# Side-chain replacements in a nanobody modelled against a bacterial cupin

The starting design was a 116-residue nanobody (VHH), modelled against a bacterial cupin domain-containing protein. All structures and outcomes described here came from computational prediction, and none was measured experimentally. Residues are numbered sequentially along each chain rather than by an antibody convention.

Target sequence: MADETIFDIAELAATLPATSETMLRDLRLVDREAASCRIFRTYRPVPLHFHVSCDEYLYVLQGRAMFQIGDAEPREVGPGMLIYFPKRTVHGMPALLEEPFVVLAIDTPRRPIDDVTFVDPADGDAKTFIATNALERIYG

Starting nanobody sequence: EVQLVESGGGLVQAGGSLRLSCAASGSLSRIFFMGWYRQAPGKQRVVVASIKNDGTAYYSNSVKGRFTISRDNAKNTVYLQMNSLKPEDTAVYYCWLWDLSRGSYWGQGTQVTVSS

Predicted structure:
């Protein structure tokens, strides 16, 4: 499949299902050594966790959620806000305030599929955290 | 060890009221949110209401105007006043909290059954 270079974010985000067994589902729009670019939807609160491989840039496209970085008090985030944190930064989403909560995410360098570590290992693992949906082409 | 203990569930006629309470105890640093989720048979667990430590409350659309959440920070206790109950409110109700250092904790659930 040839790489796309221009994406209709709104159309692609709408392909993410209404429910999920995992906390998140994403579409990987670009997945190269230098960065992964993803759209994700959050389906339930996300416990405190971190990623060891990548910095994360999160641009909120739709919805509202409470978002915690480090041990700071959670803040409300919504469309047009950009969230950044370097690798190994603990973060989480204690509450979804308006659904669907949909985010454009860029990881630098790319994030391996299994790169998640929960502060409390009983809260989950890579299998319960995120599933990647196939990138569906509108015409194919 | 952290424990969340729910009380106040039960069987009630449609149009009636119940008051749920949940007390948190144990090794917690800073409880930011407390709240209630519910799970009807065959459905996913969904938020009913949550309340921040400053008293700001959030409600699902299905319960707005009928349910009131409140909390007593000194007692680490959250309450849910449920009025004008409907059969579709029948579910197991779970107490929930978010601690700034440890994240989520859940209660074991209390059954609420609303009969016609």
């Amino acid at each position: 499949m040839a790489d796309e270079t221009i994406f209709d974010i709104a159309e692609l985000a709408a392909t993410l299902p209404a429910t999920s067994e995992t906390m998140l589902r994403d579409l990987r729009l670009v997945d190269r050594e230098a960065a992964s670019c993803r759209i994700f939807r959050t389906y339930r609160p996300v416990p405190l966790h971190f990623h060891v491989s990548c910095d994360e840039y999160l641009y909120v496209l739709q919805g509202r959620a409470m978002f915690q970085i480090g041990d700071a008090e959670p803040r409300e985030v919504g469309p047009g806000m950009l969230i950044y944190f370097p690798k190994r930064t603990v973060h989480g989403m204690p509450a979804l305030l308006e659904e669907p909560f949909v985010v454009l995410a860029i990881d630098t360098p790319r994030r391996p599929i299994d790169d998640v570590t929960f502060v409390d290992p009983a809260d989950g693992d890579a299998k319960t955290f995120i599933a990647t949906n196939a990138l569906e082409r509108i015409y194919g | 060890e952290v424990q969340l203990v729910e009380s106040g569930g039960g069987l009630v006629q449609a149009g009636g009221s119940l008051r749920l309470s949940c007390a948190a105890s144990g090794s917690l640093s800073r409880i930011f949110f407390m709240g209630w989720y519910r799970q009807a048979p065959g459905k996913q667990r969904v938020v009913v209401a949550s309340i921040k430590n400053d008293g700001t409350a959030y409600y699902s659309n299905s319960v707005k105007g009928r349910f009131t959440i409140s909390r007593d920070n000194a007692k680490n206790t959250v309450y849910l006043q449920m009025n004008s109950l409907k059969p579709e409110d029948t579910a197991v109700y779970y107490c929930w909290l978010w601690d700034l250092s440890r994240g989520s904790y859940w209660g074991q659930g209390t059954q609420v059954t609303v009969s016609s």

The nanobody sat across several strands of the target and their neighbouring loops. From CDR1, F32 lay against target E73 and P74, and F33 against target M66, P94 and A95. Y58 in CDR2 met target L97, while framework Q44 formed a hydrogen bond to the backbone of target S20. From CDR3, W96 rested on target P94, and both W98 and L100 formed hydrogen bonds with target Q68, the latter through its backbone.

A script chose the replacements. Each mutant was built on and compared with the working design, meaning the best design found up to that point.

## 1. L100G+R102G

In comparison to the working design, the binder carrying L100G+R102G showed a large predicted loss of affinity. In CDR3, L100 had lain against target E73 and P74, and R102 had only grazed target L48. The mutant could not be placed reliably, so its contacts were unknown. Glycines strip away side-chain surface and make a loop more flexible, and either effect could have been costly, but the two replacements could not be judged separately. Neither was kept.

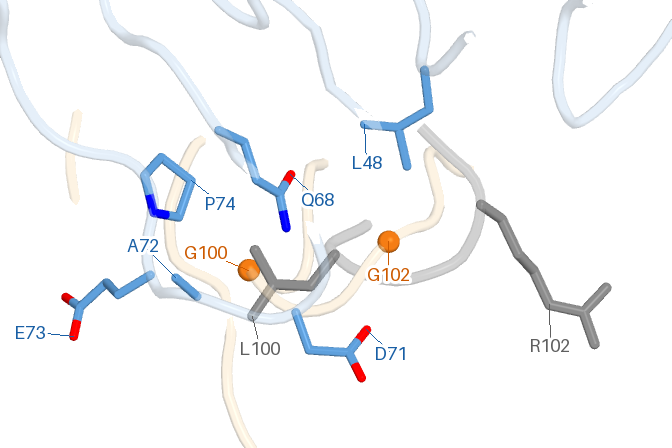
L100G+R102G near target L48, Q68, E73 and P74, with old side chains in gray, new ones in orange and target residues in blue. Dashes in these pictures mark polar contacts in a single prediction; only those that persist from model to model count as bonds in the text.

## 2. L100K

The L100K mutant was predicted to lose much of its affinity and was discarded. Lysine might have been expected to pair with target E73, one of the leucine's neighbours, but no dependable bound structure emerged. The result suggested that a compact nonpolar side chain against target P74 was worth more here than a flexible one offering a complementary charge.

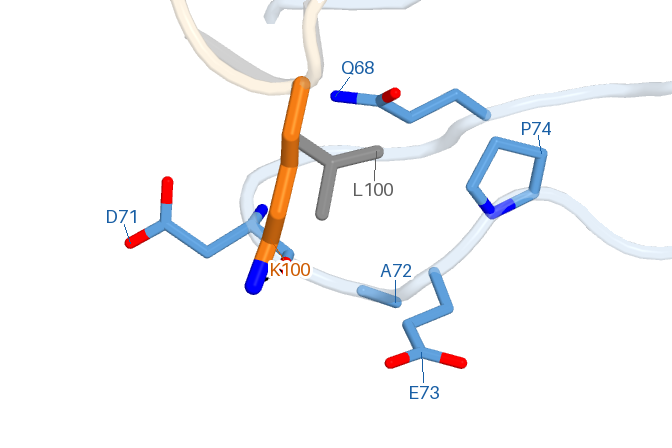
L100K with target Q68, D71, E73 and P74.

## 3. W98Y

Relative to the working design, W98Y greatly weakened the modelled association. The CDR3 tryptophan had spread across target V46, P47, L48, G92, M93 and P94. Tyrosine retained the hydrogen bond to target Q68, but of that broad surface it held only P94.

The nanobody also shifted. Its framework residues Q44, V46 and V47 gained contacts with target T19, E99 and L96, respectively, while F33 left target P94 and the L100 backbone lost its bond to target Q68. The new contacts apparently did not repay these losses, and the replacement was not kept.

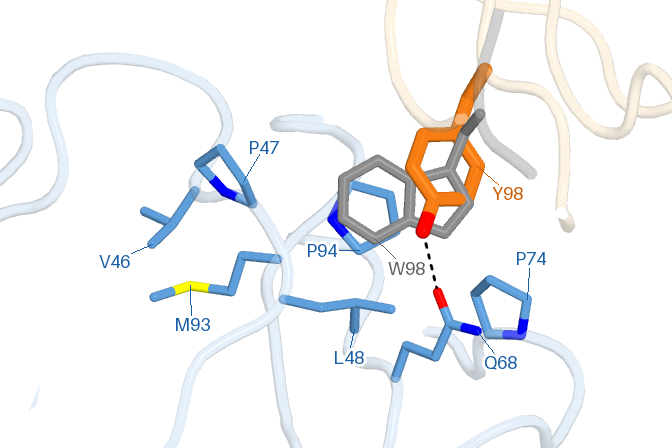
W98Y with target V46, P47, L48, Q68, M93 and P94.

## 4. F33R+Y58F

In the computational screen, F33R+Y58F was predicted to weaken binding severely, and the pair was set aside. F33 had occupied a nonpolar patch formed by target M66, P94 and A95, and Y58 had touched target L97. No convincing placement was found for the mutant. Putting a charged arginine on that patch seemed a greater disturbance than removing a tyrosine hydroxyl, although neither change was tested alone.

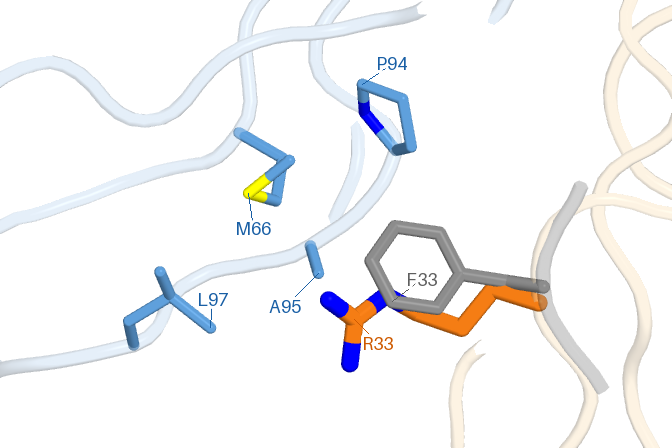
F33R with target M66, P94, A95 and L97.

## 5. W98E

Compared with the working design, the binder carrying W98E showed a steep fall in computed affinity and was not retained. Its position on the target was unresolved. Glutamate could in principle accept a hydrogen bond from target Q68, but it lacks a ring to cover the prolines and aliphatic residues that had surrounded the tryptophan. Burying its charge among them would probably have added a further penalty.

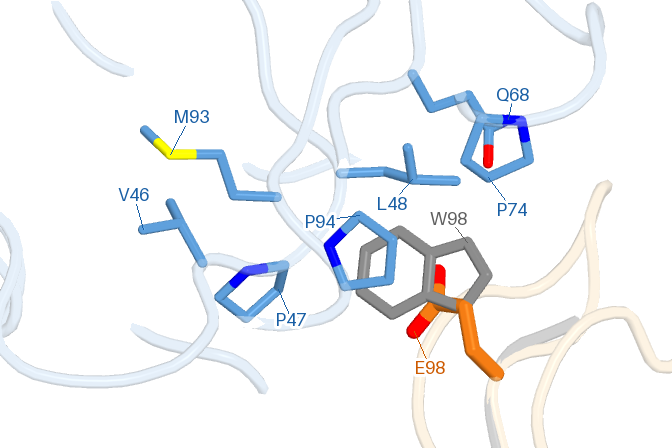
W98E, laid onto the earlier design's pose, with target V46, P47, L48, Q68, M93 and P94.

## 6. S101V

The S101V mutant was expected to keep roughly the affinity of the working design. This CDR3 serine made only glancing contact with target L48 and V119. Valine brushed the same residues and also target D71, without settling firmly against any of them. The position appeared to lie at the margin of the interface, where a little more nonpolar surface mattered little. Serine was retained.

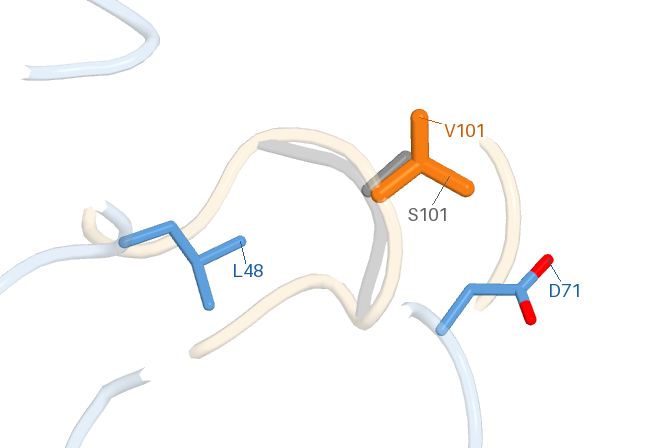
S101V with target L48 and D71.

## 7. W98N

Relative to the working design, W98N sharply weakened the predicted association, and the mutant had no well-defined binding position. Asparagine is neutral and can form hydrogen bonds, but it is far too small to span the surface from target L48 to P94. Charge alone was therefore unlikely to explain the glutamate result, since both side chains gave up a large aromatic face. Tryptophan stayed in place.

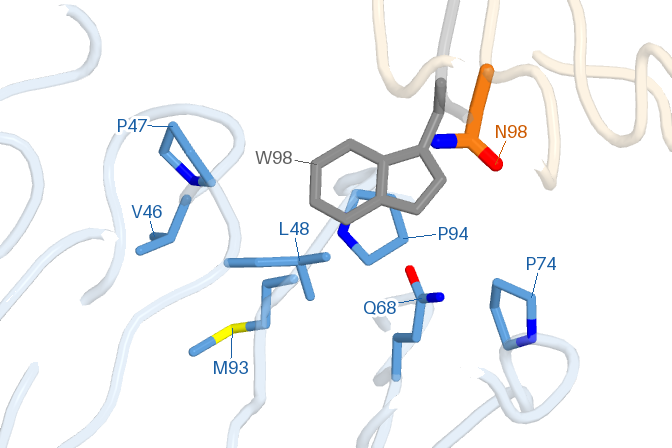
W98N with target V46, P47, L48, Q68, M93 and P94.

## 8. L100Y

In the screen, L100Y was predicted to weaken binding, and leucine was kept. Tyrosine preserved the backbone hydrogen bond to target Q68 and the contacts with target E73 and P74, and binder F32 gained a contact with target M66. These contacts did not explain the decline. It was milder than with lysine, which would fit a site that accepted a ring more readily than a charge but preferred leucine to both.

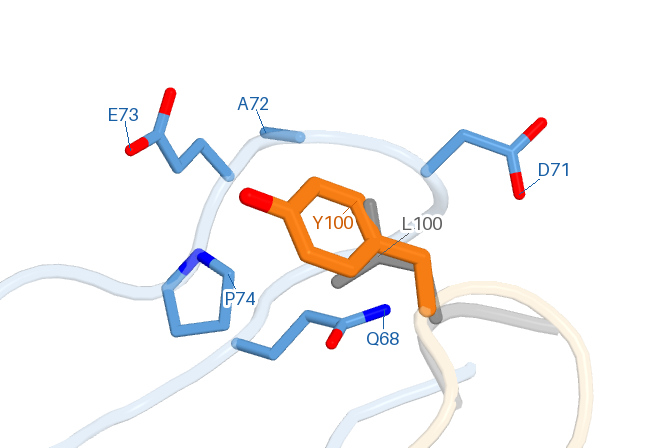
L100Y with target Q68, E73 and P74.

## 9. W98F

In comparison to the working design, the binder carrying W98F showed a large loss of predicted affinity. Phenylalanine lay against target P74 and P94, but it surrendered most of the tryptophan's surface and had no polar group for target Q68.

The binder moved again. Framework Y37 formed a hydrogen bond to the backbone of target L96, and binder Q44 and V46 reached target T19 and E99. As with W98Y, F33 parted from target P94 and the L100 backbone from target Q68. An aromatic ring was evidently not sufficient in this background, and the mutant was dropped.

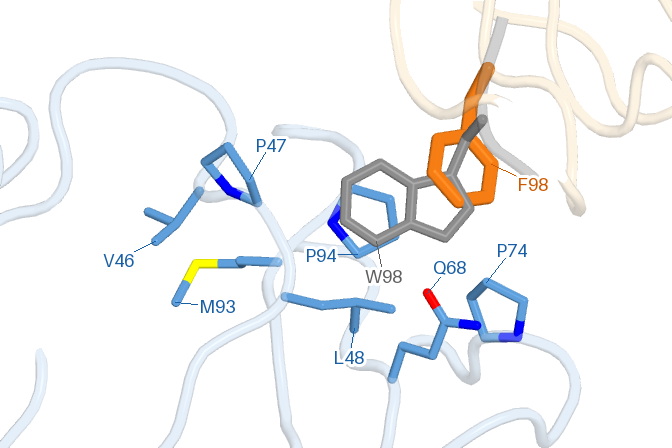
W98F with target L48, Q68, P74 and P94.

## 10. F32A+G103R

The F32A+G103R mutant was predicted to lose affinity heavily and was not carried forward. Alanine removed the CDR1 ring that had covered target E73 and P74, while arginine added bulk and charge at a CDR3 glycine that had just reached target L48. Lost coverage, crowding or an altered loop shape could each have contributed. With two changes and no trustworthy model of the complex, the cause remained open.

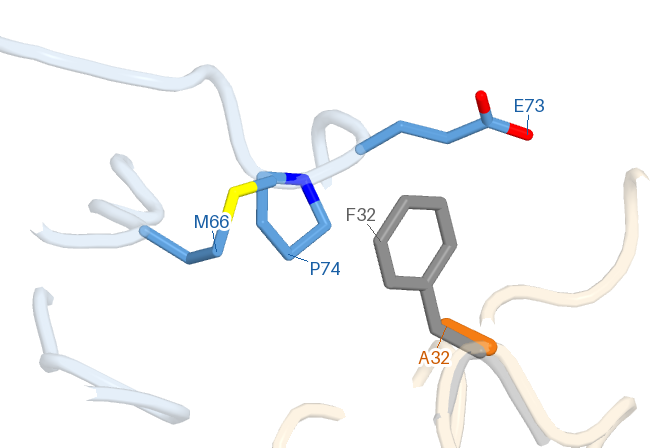
F32A, laid onto the earlier design's pose, with target M66, E73 and P74.

## 11. F33Y

Relative to the working design, F33Y weakened the computed association. Tyrosine still met target M66 and P94, but exchanged the contact with target A95 for one with target P74. The added hydroxyl had no identified hydrogen-bond partner. The patch seemed poorly suited to extra length or polarity, a reading also consistent with the mutant containing F33R. The replacement was not adopted.

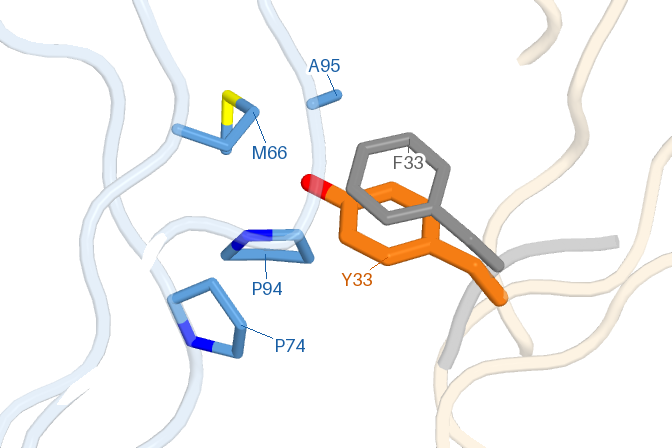
F33Y with target M66, P74, P94 and A95.

## 12. W96Y+W98Y

In the screen, W96Y+W98Y was predicted to strengthen binding, and this mutant became the working design. W96 had simply rested on target P94. Y96 kept that contact, added target P45 and formed a hydrogen bond to the P94 backbone. Y98, as before, touched target P94 and bonded to target Q68, covering less surface than tryptophan had.

The binder shifted, and the L100 backbone lost its bond to target Q68. Framework Y37 gained a hydrogen bond to the backbone of target L96, while Q44 gained one to the backbone of target Y43 and a contact with target T19.

Because W98Y alone had been strongly unfavorable, the recovery could be traced to adding W96Y in that background. The hydroxyl of Y96 plausibly anchored the shifted arrangement. Whether W96Y would have helped beside the original W98 was not tested.

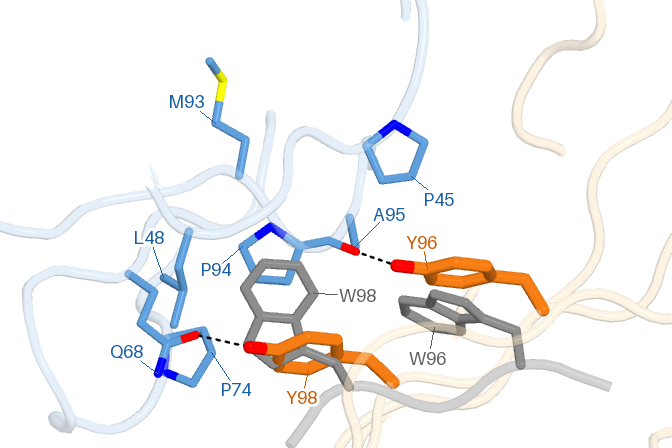
W96Y+W98Y with target P45, L48, Q68, M93 and P94.

## 13. Y59P

Compared with the double-tyrosine working design, the binder carrying Y59P showed a gain in predicted affinity, and the proline was carried forward. The CDR2 tyrosine had made only marginal contact with target L97, and proline came similarly lightly against target E98. Direct contacts thus offered little explanation. Proline restricts the backbone and may have steadied the segment beside Y58, but this remained a conjecture.

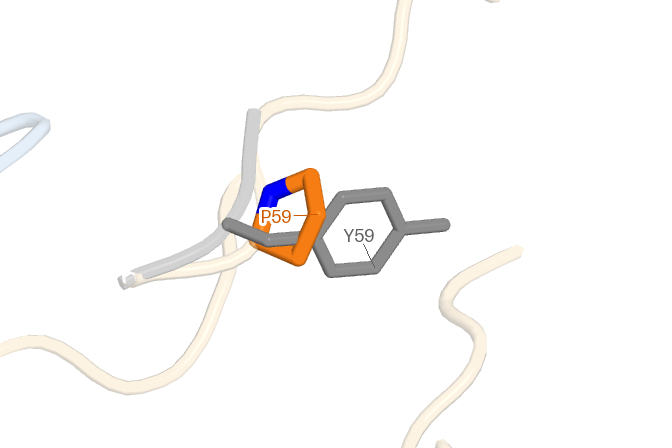
Y59P, with no target residue close enough to be drawn.

## 14. F32D+Y58K

The F32D+Y58K mutant was expected to lose a great deal of affinity and was rejected. In the working design, F32 lay against target E73 and P74, while Y58 contacted target E76 and L97 and formed a hydrogen bond to E76. The mutant could not be positioned with any certainty. Aspartate might have repelled target E73, and lysine, although complementary to target E76, offered no ring to cover L97. Their separate effects were unknown.

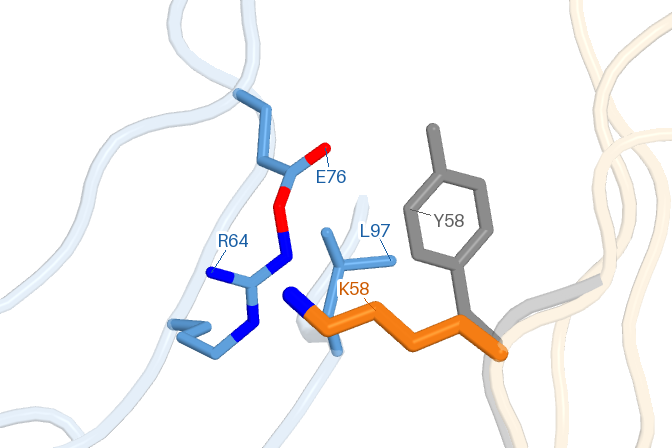
Y58K, laid onto the earlier design's pose, with target R64, E76 and L97.

## 15. F33L

Relative to the working design, F33L strengthened the predicted association and was adopted. Leucine touched target M66 and A95, just as phenylalanine had in this background, so no new partner accounted for the gain. A smaller, branched side chain may have fitted the nonpolar patch more comfortably. This agreed with the poorer results for the longer, more polar tyrosine and arginine, although those were tested before the binder shifted, and arginine only in a pair.

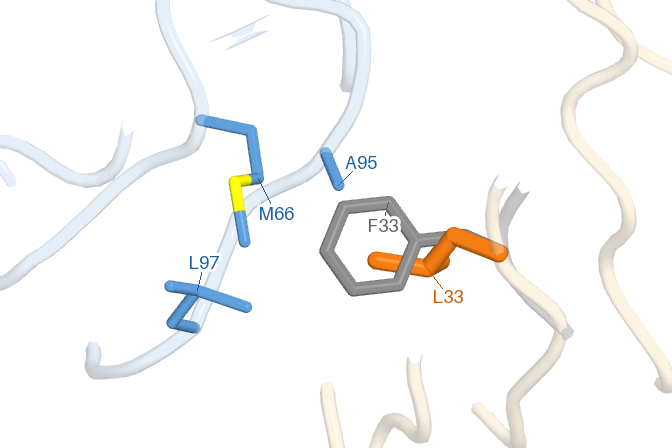
F33L with target M66, A95 and L97.

## The resulting design and the target's preferences

The best design combined F33L+Y59P+W96Y+W98Y. It was predicted to bind far better than the starting nanobody, and its interface was modelled with confidence.

Final nanobody sequence: EVQLVESGGGLVQAGGSLRLSCAASGSLSRIFLMGWYRQAPGKQRVVVASIKNDGTAYPSNSVKGRFTISRDNAKNTVYLQMNSLKPEDTAVYYCYLYDLSRGSYWGQGTQVTVSS

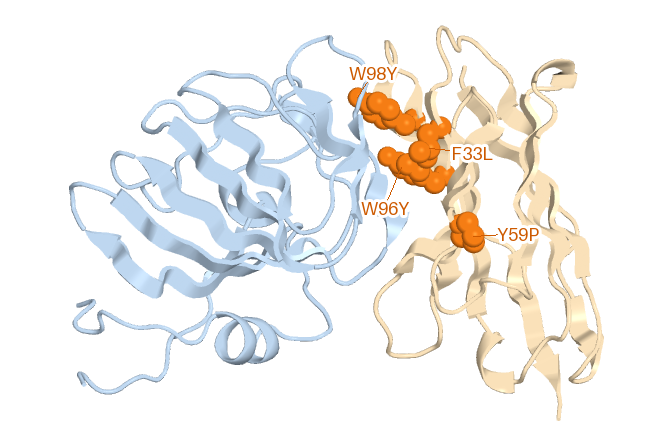
The final complex, with the target in pale blue, the binder in pale orange and the side chains that differ from the start as orange spheres.

The predictions favored aromatic side chains around target P94, with polar groups placed to meet specific partners. Binder Y96 lay against target P45 and P94 and bonded to the P94 backbone, while Y98 bonded to target Q68. These positions had to be chosen together, because tyrosine at 98 was favorable only alongside Y96. With W96 present, every alternative tried for W98 was much poorer.

Leucine was preferred at binder position 33, against target M66 and A95, and at position 100, against target P74. Proline was favored at 59 for reasons the contacts did not reveal, and position 101 accepted serine or valine. F32, against target M66, E73 and P74, and Y58, against target M66, E76 and L97, appeared worth preserving, though both were changed only in pairs.

The framework extended the interface. Binder Y37 bonded to the backbone of target L96, Q44 to the backbones of target S20 and Y43, V47 to target E99 through its own backbone, and N61 to target E98, while W106 rested on target P45. These positions were not varied.

The predictions argued against trading the central nonpolar side chains for charged or very small ones, even near acidic target residues, and against tyrosine at binder positions 33 and 100. They favored close-fitting hydrophobic contact supported by hydrogen bonds to target Q68 and the target's backbone.